The target is chicken ribonuclease CL2: ETRYEKFLRQHVDHPRTLGLMGHRYCAVMLARRQVTAPGRPCKPSNTFVHAPAEDLVATCTRPADATGFHSTSTPMDITACRLRGGDTRPPCNYRARQLHHHVRVSCLDGLPVHLAGTHAS

The starting antibody Fv, numbered sequentially along each chain: VH: QVQLVQSGAEVKKPGASVKVSCKAFGYTFTSYYIHWVRQAPGQGLEWVGWILPGNGATNYAQKFQGRVTMTRDTSISTAYMELSRLRSDDTAVYYCARRRRLELAFAIWGQGTMVTVSS VL: DIQMTQSPSSVSASVGDRVTIACRASESIGHELNWYQQRPGKAPQLLIYAASRLESGVPSRFSGSGSGTDFTLTINSLQPEDFATYYCQQSYDTPRTFGGGTKLEIK

The two are predicted to dock like this:
């Protein structure tokens, strides 16, 4: 698995998987995408982006900000999953938030390899 | 087809500068980084840096910082690498290369440009 | 910078032999390891990417394996055209770095 393929596995769900709402989306998708490796602590948060992977790749040709990250030119639908209660031991319990945010990534040779965050504007 | 074609061999004296060109064919020039890699005679491969032609952004290996300048002319789909204050140990073949769409390995290489620095 | 150590620096072998070439990274690079073949006077050609994936048109006698820090290139039945220099390269981080090369010579 390359870094770009890992980025896609952990962060891109497009079109958005149907039939999963709220905390169920996070519970199912974090397990399905194997975001937490077996025997490893729960990840404190994970964001799924509901836009074509091509739009995130295109973001890597935009100018980087002062910290070296690239933000999407338009906001995207996302699901932000955040660990409930601070317990990092599986089973991992997440709450979900549906947001419309710019996505901020780091890039390697024009491919996104890390989701650094999101922001409203 | 996708291809990179480089300028011809150069012979330079120490202290001079050289500018090697890399003309791109068969793809959207502004969308892919052009990497420069050199190889001294009988030696291995050494990464020099990259340029993103779409915005002119560059990144240089620390060894070349201050001596290398990478530029491009998008109207003729051509990238350039200029190396200044040449020394005899800059004698090498200089390659341009780029990746395929979704992989980072250098799948496409120019034919190479021999630069010889001698007194 | 991630340093790539390649061994052996040269190997002498006969047509039909099986040859392995090792490449070690100074820190984990996952699967971001590429192999190139370079014939005398020619540009390098991509052979294997992502540690084990064959580039289109590369004969199946070539295979790559490994992850993390330790990688190998294997040629299972050496052909006359395989006598060349082989380089590994990491694409995990900038700067891209190459192994020192392995020259494969006819015995």
């Amino acid at each position: 698995e390359t870094r770009y393929e890992k980025f896609l596995r952990q962060h891109v769900d497009h079109p958005r998987t149907l039939g999963l709402m709220g905390h169920r989306y996070c519970a199912v998708m974090l397990a399905r995408r194997q975001v937490t490796a077996p025997g490893r602590p729960c990840k404190p948060s994970n964001t799924f982006v509901h836009a074509p992977a091509e739009d995130l790749v295109a973001t890597c040709t935009r100018p980087a900000d002062a910290t070296g990250f690239h933000s999407t030119s338009t906001p995207m639908d996302i699901t932000a999953c955040r660990l409930r209660g601070g317990d990092t031991r599986p089973p991992c319990n997440y709450r979900a938030r549906q947001l419309h945010h710019h996505v901020r990534v780091s890039c390697l040779d024009g491919l996104p390899v890390h989701l650094a965050g999101t922001h409203a504007s | 087809q996708v291809q990179l074609v480089q300028s011809g061999a150069e012979v330079k004296k120490p202290g001079a500068s050289v500018k090697v060109s890399c003309k791109a064919f068969g793809y959207t020039f502004t969308s892919y980084y052009i990497h420069w890699v050199r190889q001294a005679p009988g030696q291995g491969l050494e990464w020099v840096g990259w340029i993103l032609p779409g915005n002119g952004a560059t990144n240089y290996a620390q060894k070349f910082q201050g001596r290398v300048t990478m530029t491009r002319d998008t109207s003729i789909s051509t990238a350039y690498m200029e190396l200044s204050r040449l020394r005899s140990d800059d004698t090498a073949v200089y390659y341009c290369a780029r990746r395929r769409r979704l992989e980072l390995a250098f799948a496409i290489w120019g034919q190479g440009t021999m630069v010889t620095v001698s007194s | 910078d991630i340093q790539m150590t390649q061994s052996p620096s040269s190997v002498s072998a006969s047509v039909g032999d099986r040859v392995t070439i090792a490449c070690r990274a100074s820190e984990s690079i996952g699967h971001e390891l590429n192999w190139y073949q370079q014939r005398p006077g020619k540009a390098p050609q991509l052979l294997i990417y992502a540690a084990s994936r064959l580039e289109s048109g590369v004969p199946s006698r070539f295979s790559g394996s490994g992850s993390g820090t330790d990688f190998t290139l294997t040629i299972n039945s050496l052909q006359p055209e395989d006598f060349a220099t082989y380089y590994c390269q990491q694409s995990y981080d900038t700067p891209r770095t190459f192994g020192g090369g392995t020259k494969l010579e006819i015995k």

None of these binders has been made or assayed, and all structures and outcomes are computed.

The first candidate combines VH L104D, VL S91N and VL Y92V. VH L104 rests against target residues L108, D109 and L111, VL S91 grazes L108, and VL Y92 lies against the target's R3, hydrogen bonding to it through its own backbone. The candidate underperforms in silico, so the starting design remains the reference. The antibody docks differently, with VH D104 forming a salt bridge to target R32. A carboxylate beside the acidic D109 may disfavor the original pose, though the edits are not separated.

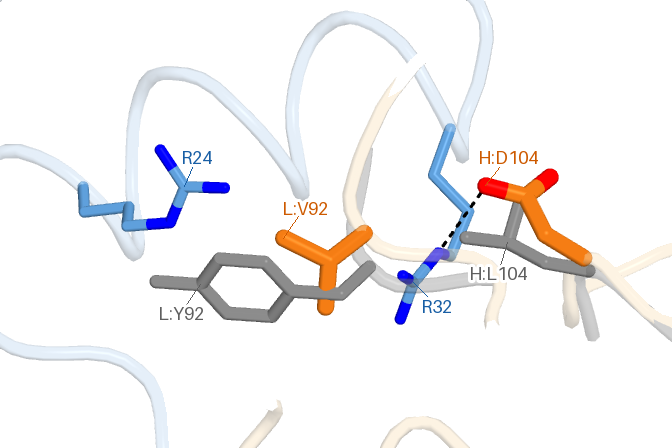
VH L104D and VL Y92V near target R24 and R32, with the old binder overlaid on the new pose (old side chains gray, new orange, target residues blue). Here and below, any dashes link polar atoms that lie close in one sampled model; the text goes by what most predictions agree on, which may be fewer bonds.

VH S31Y enlarges a residue that only brushes target T61. Predicted affinity decreases. The tyrosine makes no more contact than the serine, while VH R99 loses its salt bridge to target D109, an indirect change that may explain the cost.

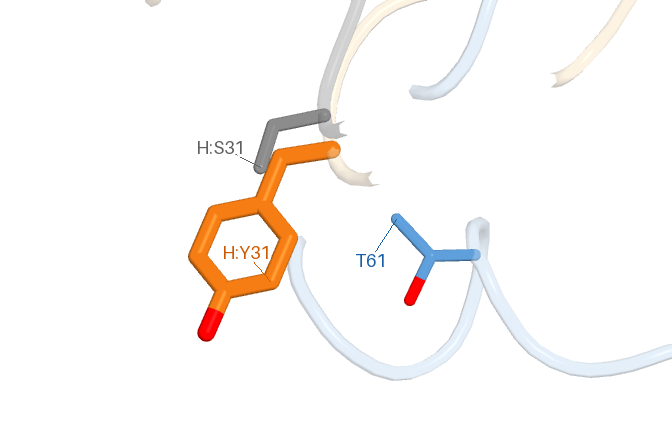
VH S31Y beside target T61.

Next come VH R100P, VH L102G and VL H31S. VH R100 has no steady partner, VH L102 leans on target Y4, and VL H31 hydrogen bonds to the backbone of target E1. The set is computed to be strongly unfavorable, and no reliable pose emerges. Proline restricts a backbone and glycine loosens it, so together they may reshape CDR-H3.

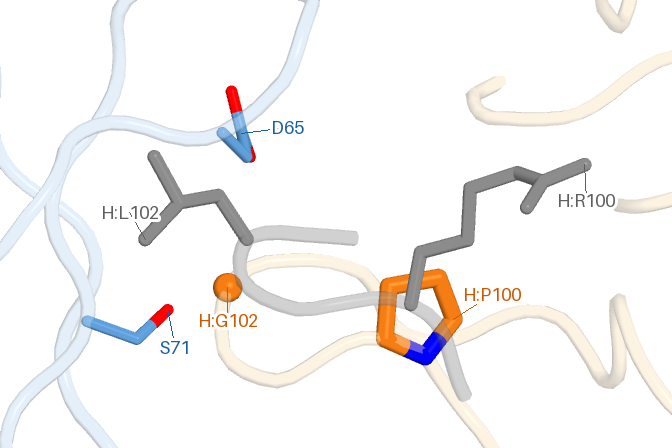
VH L102G and R100P with target D65 and S71, the old binder overlaid on the new pose.

Another candidate carries VH L104R, VL E32D and VL D93S. The leucine covers target L108, D109 and L111; VL E32 contacts target T2 and R3 and bonds to the R3 backbone; VL D93 grazes L108. It is slightly superior by the score and becomes the reference. VH R104 keeps the leucine's partners, and its positive charge plausibly suits D109, although the VH R99 salt bridge is lost. VL D32 keeps the hydrogen bond but no longer packs against R3. VL H31 settles against target E1, and VH E103 approaches the like-charged target E5.

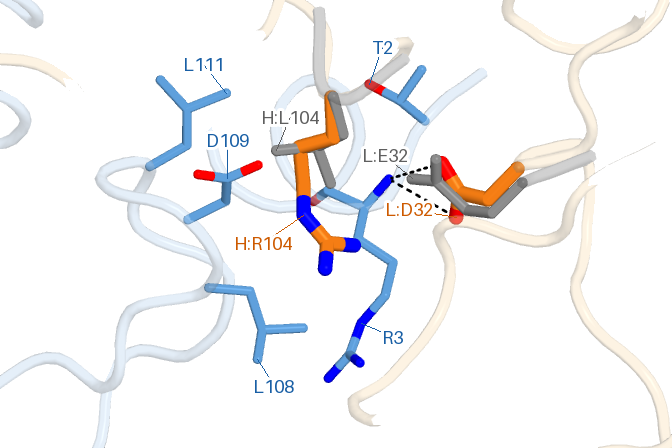
VH L104R and VL E32D with target T2, R3, L108, D109 and L111.

VL H31S, alone, replaces the histidine that lies against target E1 and bonds to its backbone. Predicted affinity is essentially unchanged, and the reference stands. Serine preserves both contacts and adds a bond between the two backbones, suggesting that the ring is dispensable.

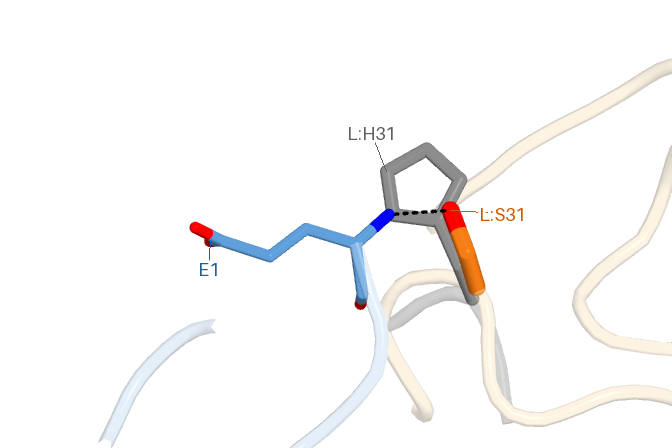
VL H31S beside target E1.

VH N55Y, VH R99M and VL R53Q address three patches. VH N55 skims target T61, R62 and P63; VH R99 bonds to the backbone of target D109 and contacts L111; VL R53 forms a salt bridge with target E5. Predicted affinity decreases sharply, and the pose becomes uncertain. Removing two positive charges near target carboxylates is a likely cause, though the bulky tyrosine may contribute.

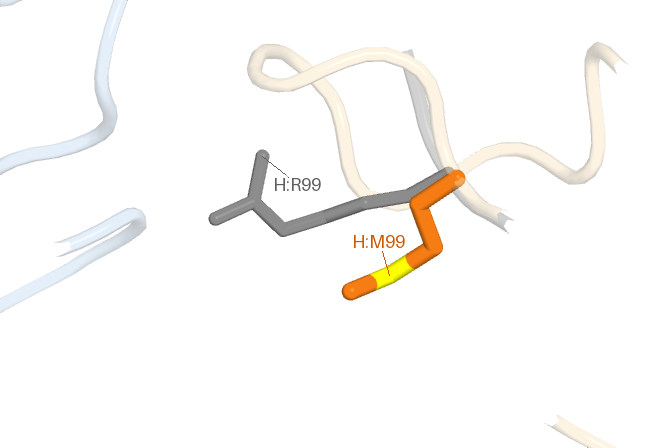
VH R99M, with the old binder overlaid on the new pose and no target residue near enough to draw.

VL D32E restores the starting glutamate where aspartate touches target T2 and bonds to the R3 backbone. This candidate outperforms the reference in silico and replaces it. Glutamate keeps those contacts and regains packing against R3, while VL H31 loses its packing against target E1. The extra methylene probably provides useful reach, which suggests that the earlier shortening was carried by its companion edits.

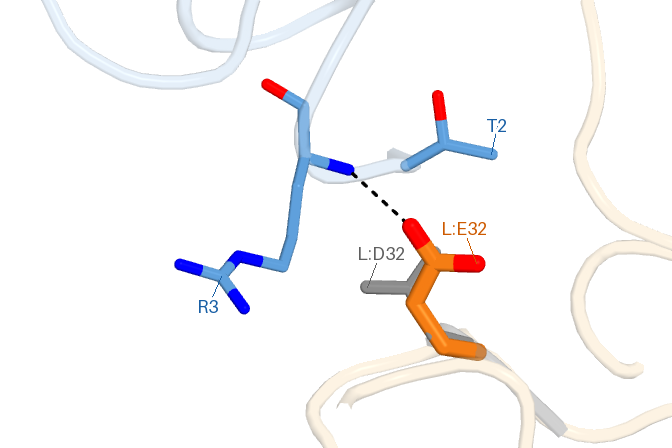
VL D32E with target T2 and R3.

VH L102G and VH R104N now accompany VL E32D. Beforehand, the leucine contacts target Y4, the arginine L108 and D109, and the glutamate T2 and R3. Predicted affinity increases, and all three edits enter the reference. VH N104 hydrogen bonds to the backbone of target L108 and rests on L111, VH G102 only skims Y4 and L111, and VL D32 again gives up packing against R3. New hydrogen bonds join VH Y33 to the target's C60 backbone, VH W50 to D109 and VH E103 to T2, while VH H35 and VH R99 lose theirs to D109. Since glutamate was preferred at VL 32 in isolation, the gain probably comes from the smaller CDR-H3 residues letting the interface resettle.

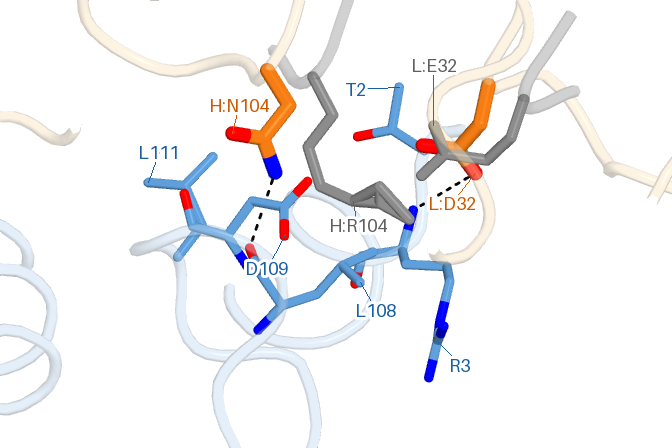
VH R104N and VL E32D with target T2, R3, L108, D109 and L111.

In VH L52V, VL H31S and VL S93E, the outgoing residues respectively lie against target T61, bond to E1 and graze L108. The combination is probably inferior by the score and is not kept. Valine still reaches T61, serine again adds a backbone bond to E1, glutamate remains peripheral, and VH W50 gains packing against target D109. These contacts do not explain a loss.

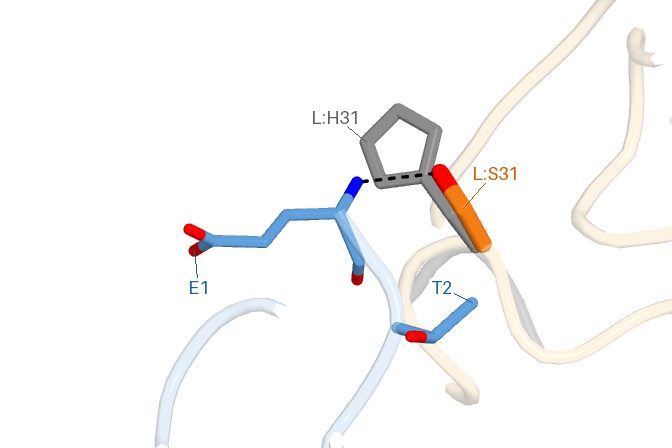
VL H31S with target E1 and T2.

VL D32W puts an indole in place of the carboxylate that contacts target T2 and the R3 backbone. The edit is computed to be highly unfavorable, leaving no dependable pose. This site accepts both aspartate and glutamate, so it probably needs a hydrogen bond acceptor and has little room for a large ring.

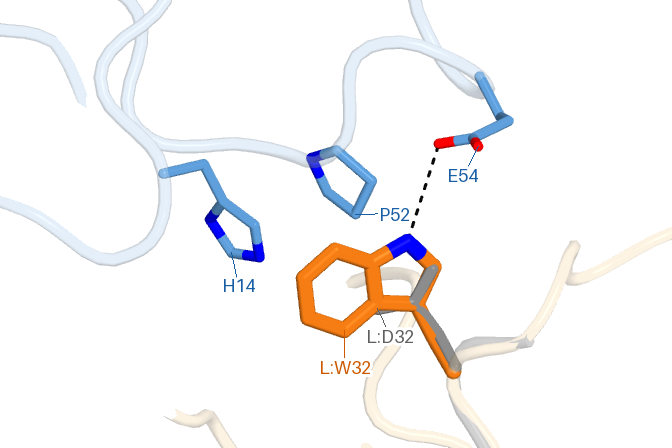
VL D32W with target H14, P52 and E54, the old binder overlaid on the new pose.

The next edits are VH W50Y, VH E103N and VL R96D. VH W50 hydrogen bonds to target D109, VL R96 forms a salt bridge with it, and VH E103 bonds to target T2 near E5. The candidate underperforms badly in silico. The antibody shifts, with VH Y50 brushing target P44, VH N103 brushing G85 and G86, and VL D96 finding no steady partner. Charge reversal opposite D109 is the likeliest cause.

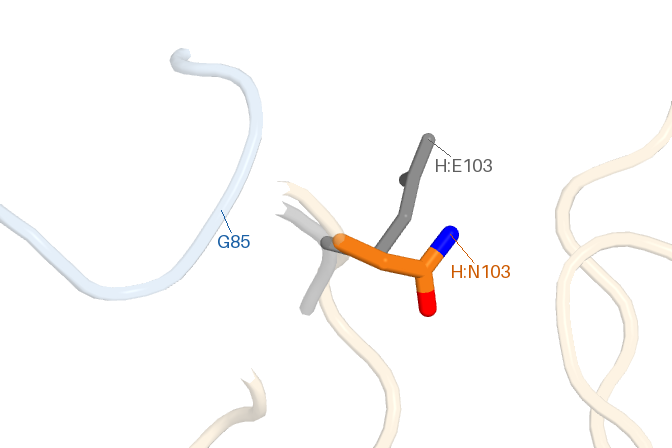
VH E103N near target G85, the old binder overlaid on the new pose.

VH W50N, VL D32Q and VL T94H all replace hydrogen bonding residues: the tryptophan and threonine engage target D109, and the aspartate the R3 backbone. By the score, the result is far inferior. Its placement is unreliable, perhaps because the replacements, though polar, present their donors and acceptors at different distances and angles.

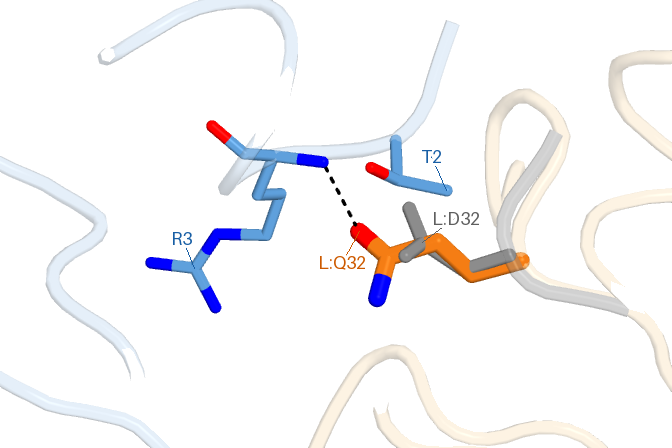
VL D32Q with target T2 and R3.

VH N104P, VL H31S and VL T94L change the partners of the target's L108 backbone, E1 backbone and D109, respectively. A large decrease in predicted affinity follows, without a well-defined pose. Neither proline nor leucine has a side chain that can hydrogen bond, making them likelier causes than the serine, which was neutral alone.

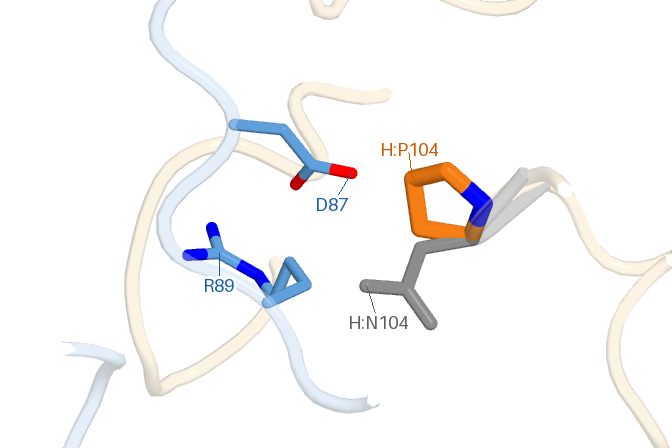
VH N104P with target D87 and R89, the old binder overlaid on the new pose.

VL A50S, VL T94W and VL R96H alter an alanine that grazes target T2 and two polar partners of target D109. This set is computed to be very unfavorable, and its contacts cannot be assigned reliably. Histidine is shorter than arginine and mostly uncharged, so it probably cannot sustain the salt bridge, while tryptophan may crowd the site.

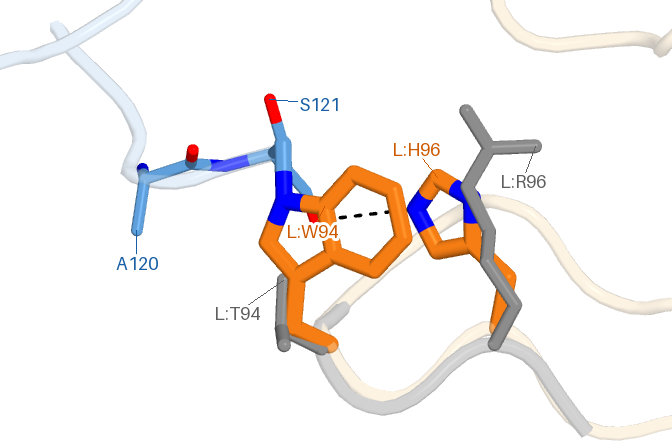
VL T94W and R96H with target A120 and S121, the old binder overlaid on the new pose.

VH L52N and VH N55S arrive with VL S93E. The leucine rests on target T61, the asparagine skims T61 through P63, and the serine grazes L108. Predicted affinity increases greatly, making this the reference. VH N52 retains the T61 contact and adds a hydrogen bond to the target's C60 backbone, while VH S55 fits against P63. Packing also develops between VH Y33 and T61, VH W50 and D109, and VH E103 and E5. VL E93 remains marginal, so the CDR-H2 pair probably supplies the gain by matching exposed backbone with compact polar groups, though neither edit is tested alone.

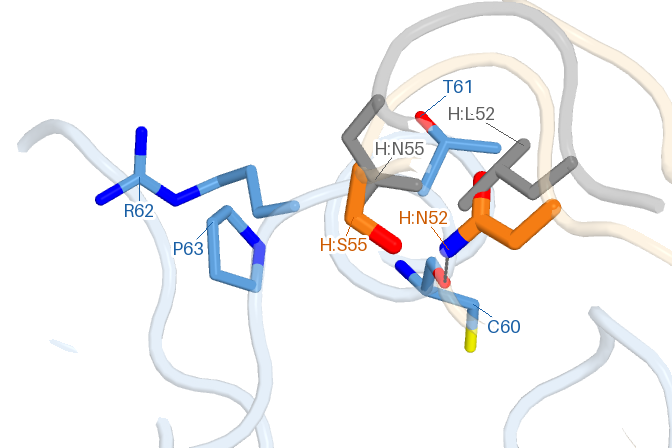
VH L52N and N55S with target C60, T61, R62 and P63.

VH H35Q, VL E93Q and VL R96N follow. VH H35 and VL R96 both press against target D109, the latter through a salt bridge, while VL E93 brushes target R3 and L108. The candidate underperforms by a wide margin in silico and has no trustworthy pose. Loss of the positive charge facing D109 is again a plausible reason.

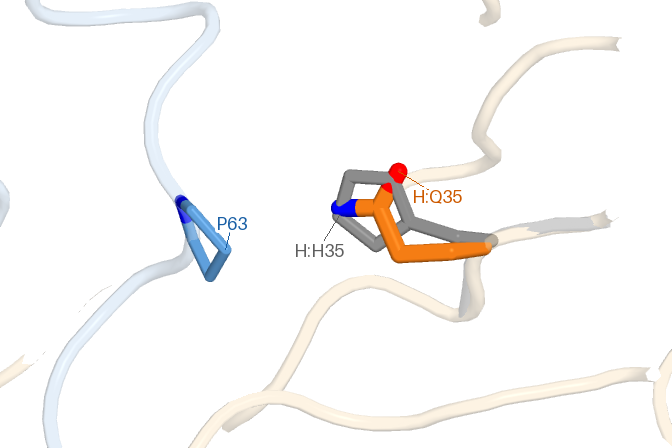
VH H35Q near target P63, the old binder overlaid on the new pose.

VH R99Y, VL H31E and VL D32Y replace an arginine lying on target L111 and two residues that hold the target's backbone at E1 and R3. Predicted affinity decreases steeply, and the pose is unresolved. Tyrosine at VL 32 may fit as poorly as tryptophan, although the other two edits also alter charge.

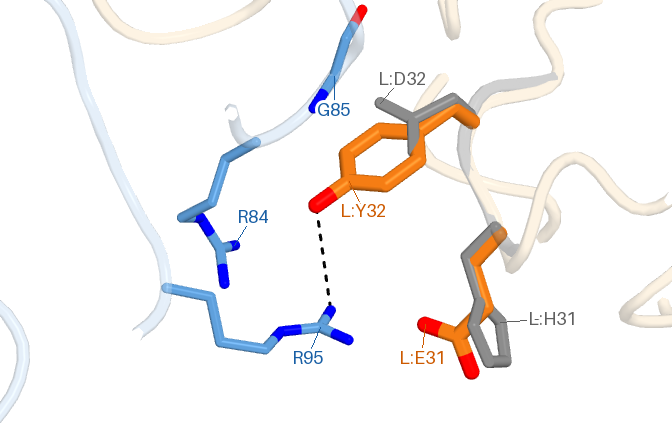
VL D32Y and H31E with target R84, G85 and R95, the old binder overlaid on the new pose.

The best design carries VH L52N, N55S, L102G and L104N with VL E32D and D93E, and is far superior to the start by the score: VH: QVQLVQSGAEVKKPGASVKVSCKAFGYTFTSYYIHWVRQAPGQGLEWVGWINPGSGATNYAQKFQGRVTMTRDTSISTAYMELSRLRSDDTAVYYCARRRRGENAFAIWGQGTMVTVSS VL: DIQMTQSPSSVSASVGDRVTIACRASESIGHDLNWYQQRPGKAPQLLIYAASRLESGVPSRFSGSGSGTDFTLTINSLQPEDFATYYCQQSYETPRTFGGGTKLEIK

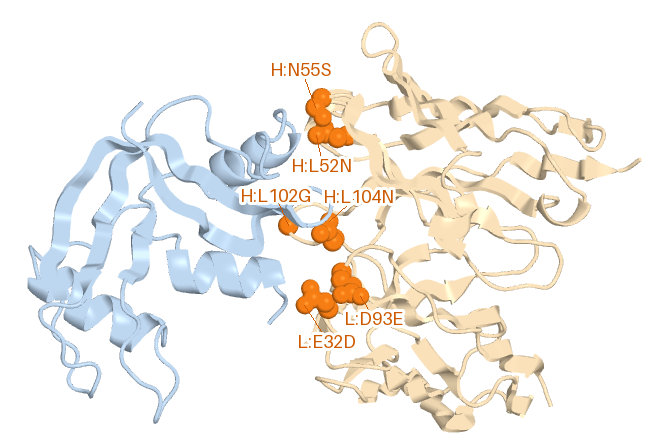
The final complex, with the target pale blue, the binder pale orange and side chains that differ from the start as orange spheres.

The predictions favor a binder that surrounds target D109 with a positive charge at VL R96, hydrogen bond donors at VH W50 and VL T94, and rings at VH Y33 and VH H35. Every candidate replacing VL R96, VL T94 or VH W50 fares far worse, though always alongside other edits. Nearby, VH R99 and VH N104 cover target L111, with the asparagine also bonding to the L108 backbone.

At the target's N terminus, the predictions favor a carboxylate at VL 32 for the R3 backbone, with glutamate ahead of aspartate in the direct comparison. VL Y92 also holds R3, VL R53 pairs with E5, and either histidine or serine at VL 31 serves E1. Along target C60 to P63, the favored pairing is small and polar, VH N52 with VH S55.

The changes to avoid are aromatic bulk at VL 32, tyrosine at VH 31 and, on the evidence of combined edits, proline in CDR-H3, removal of the arginines facing target carboxylates, and negative charge beside D109.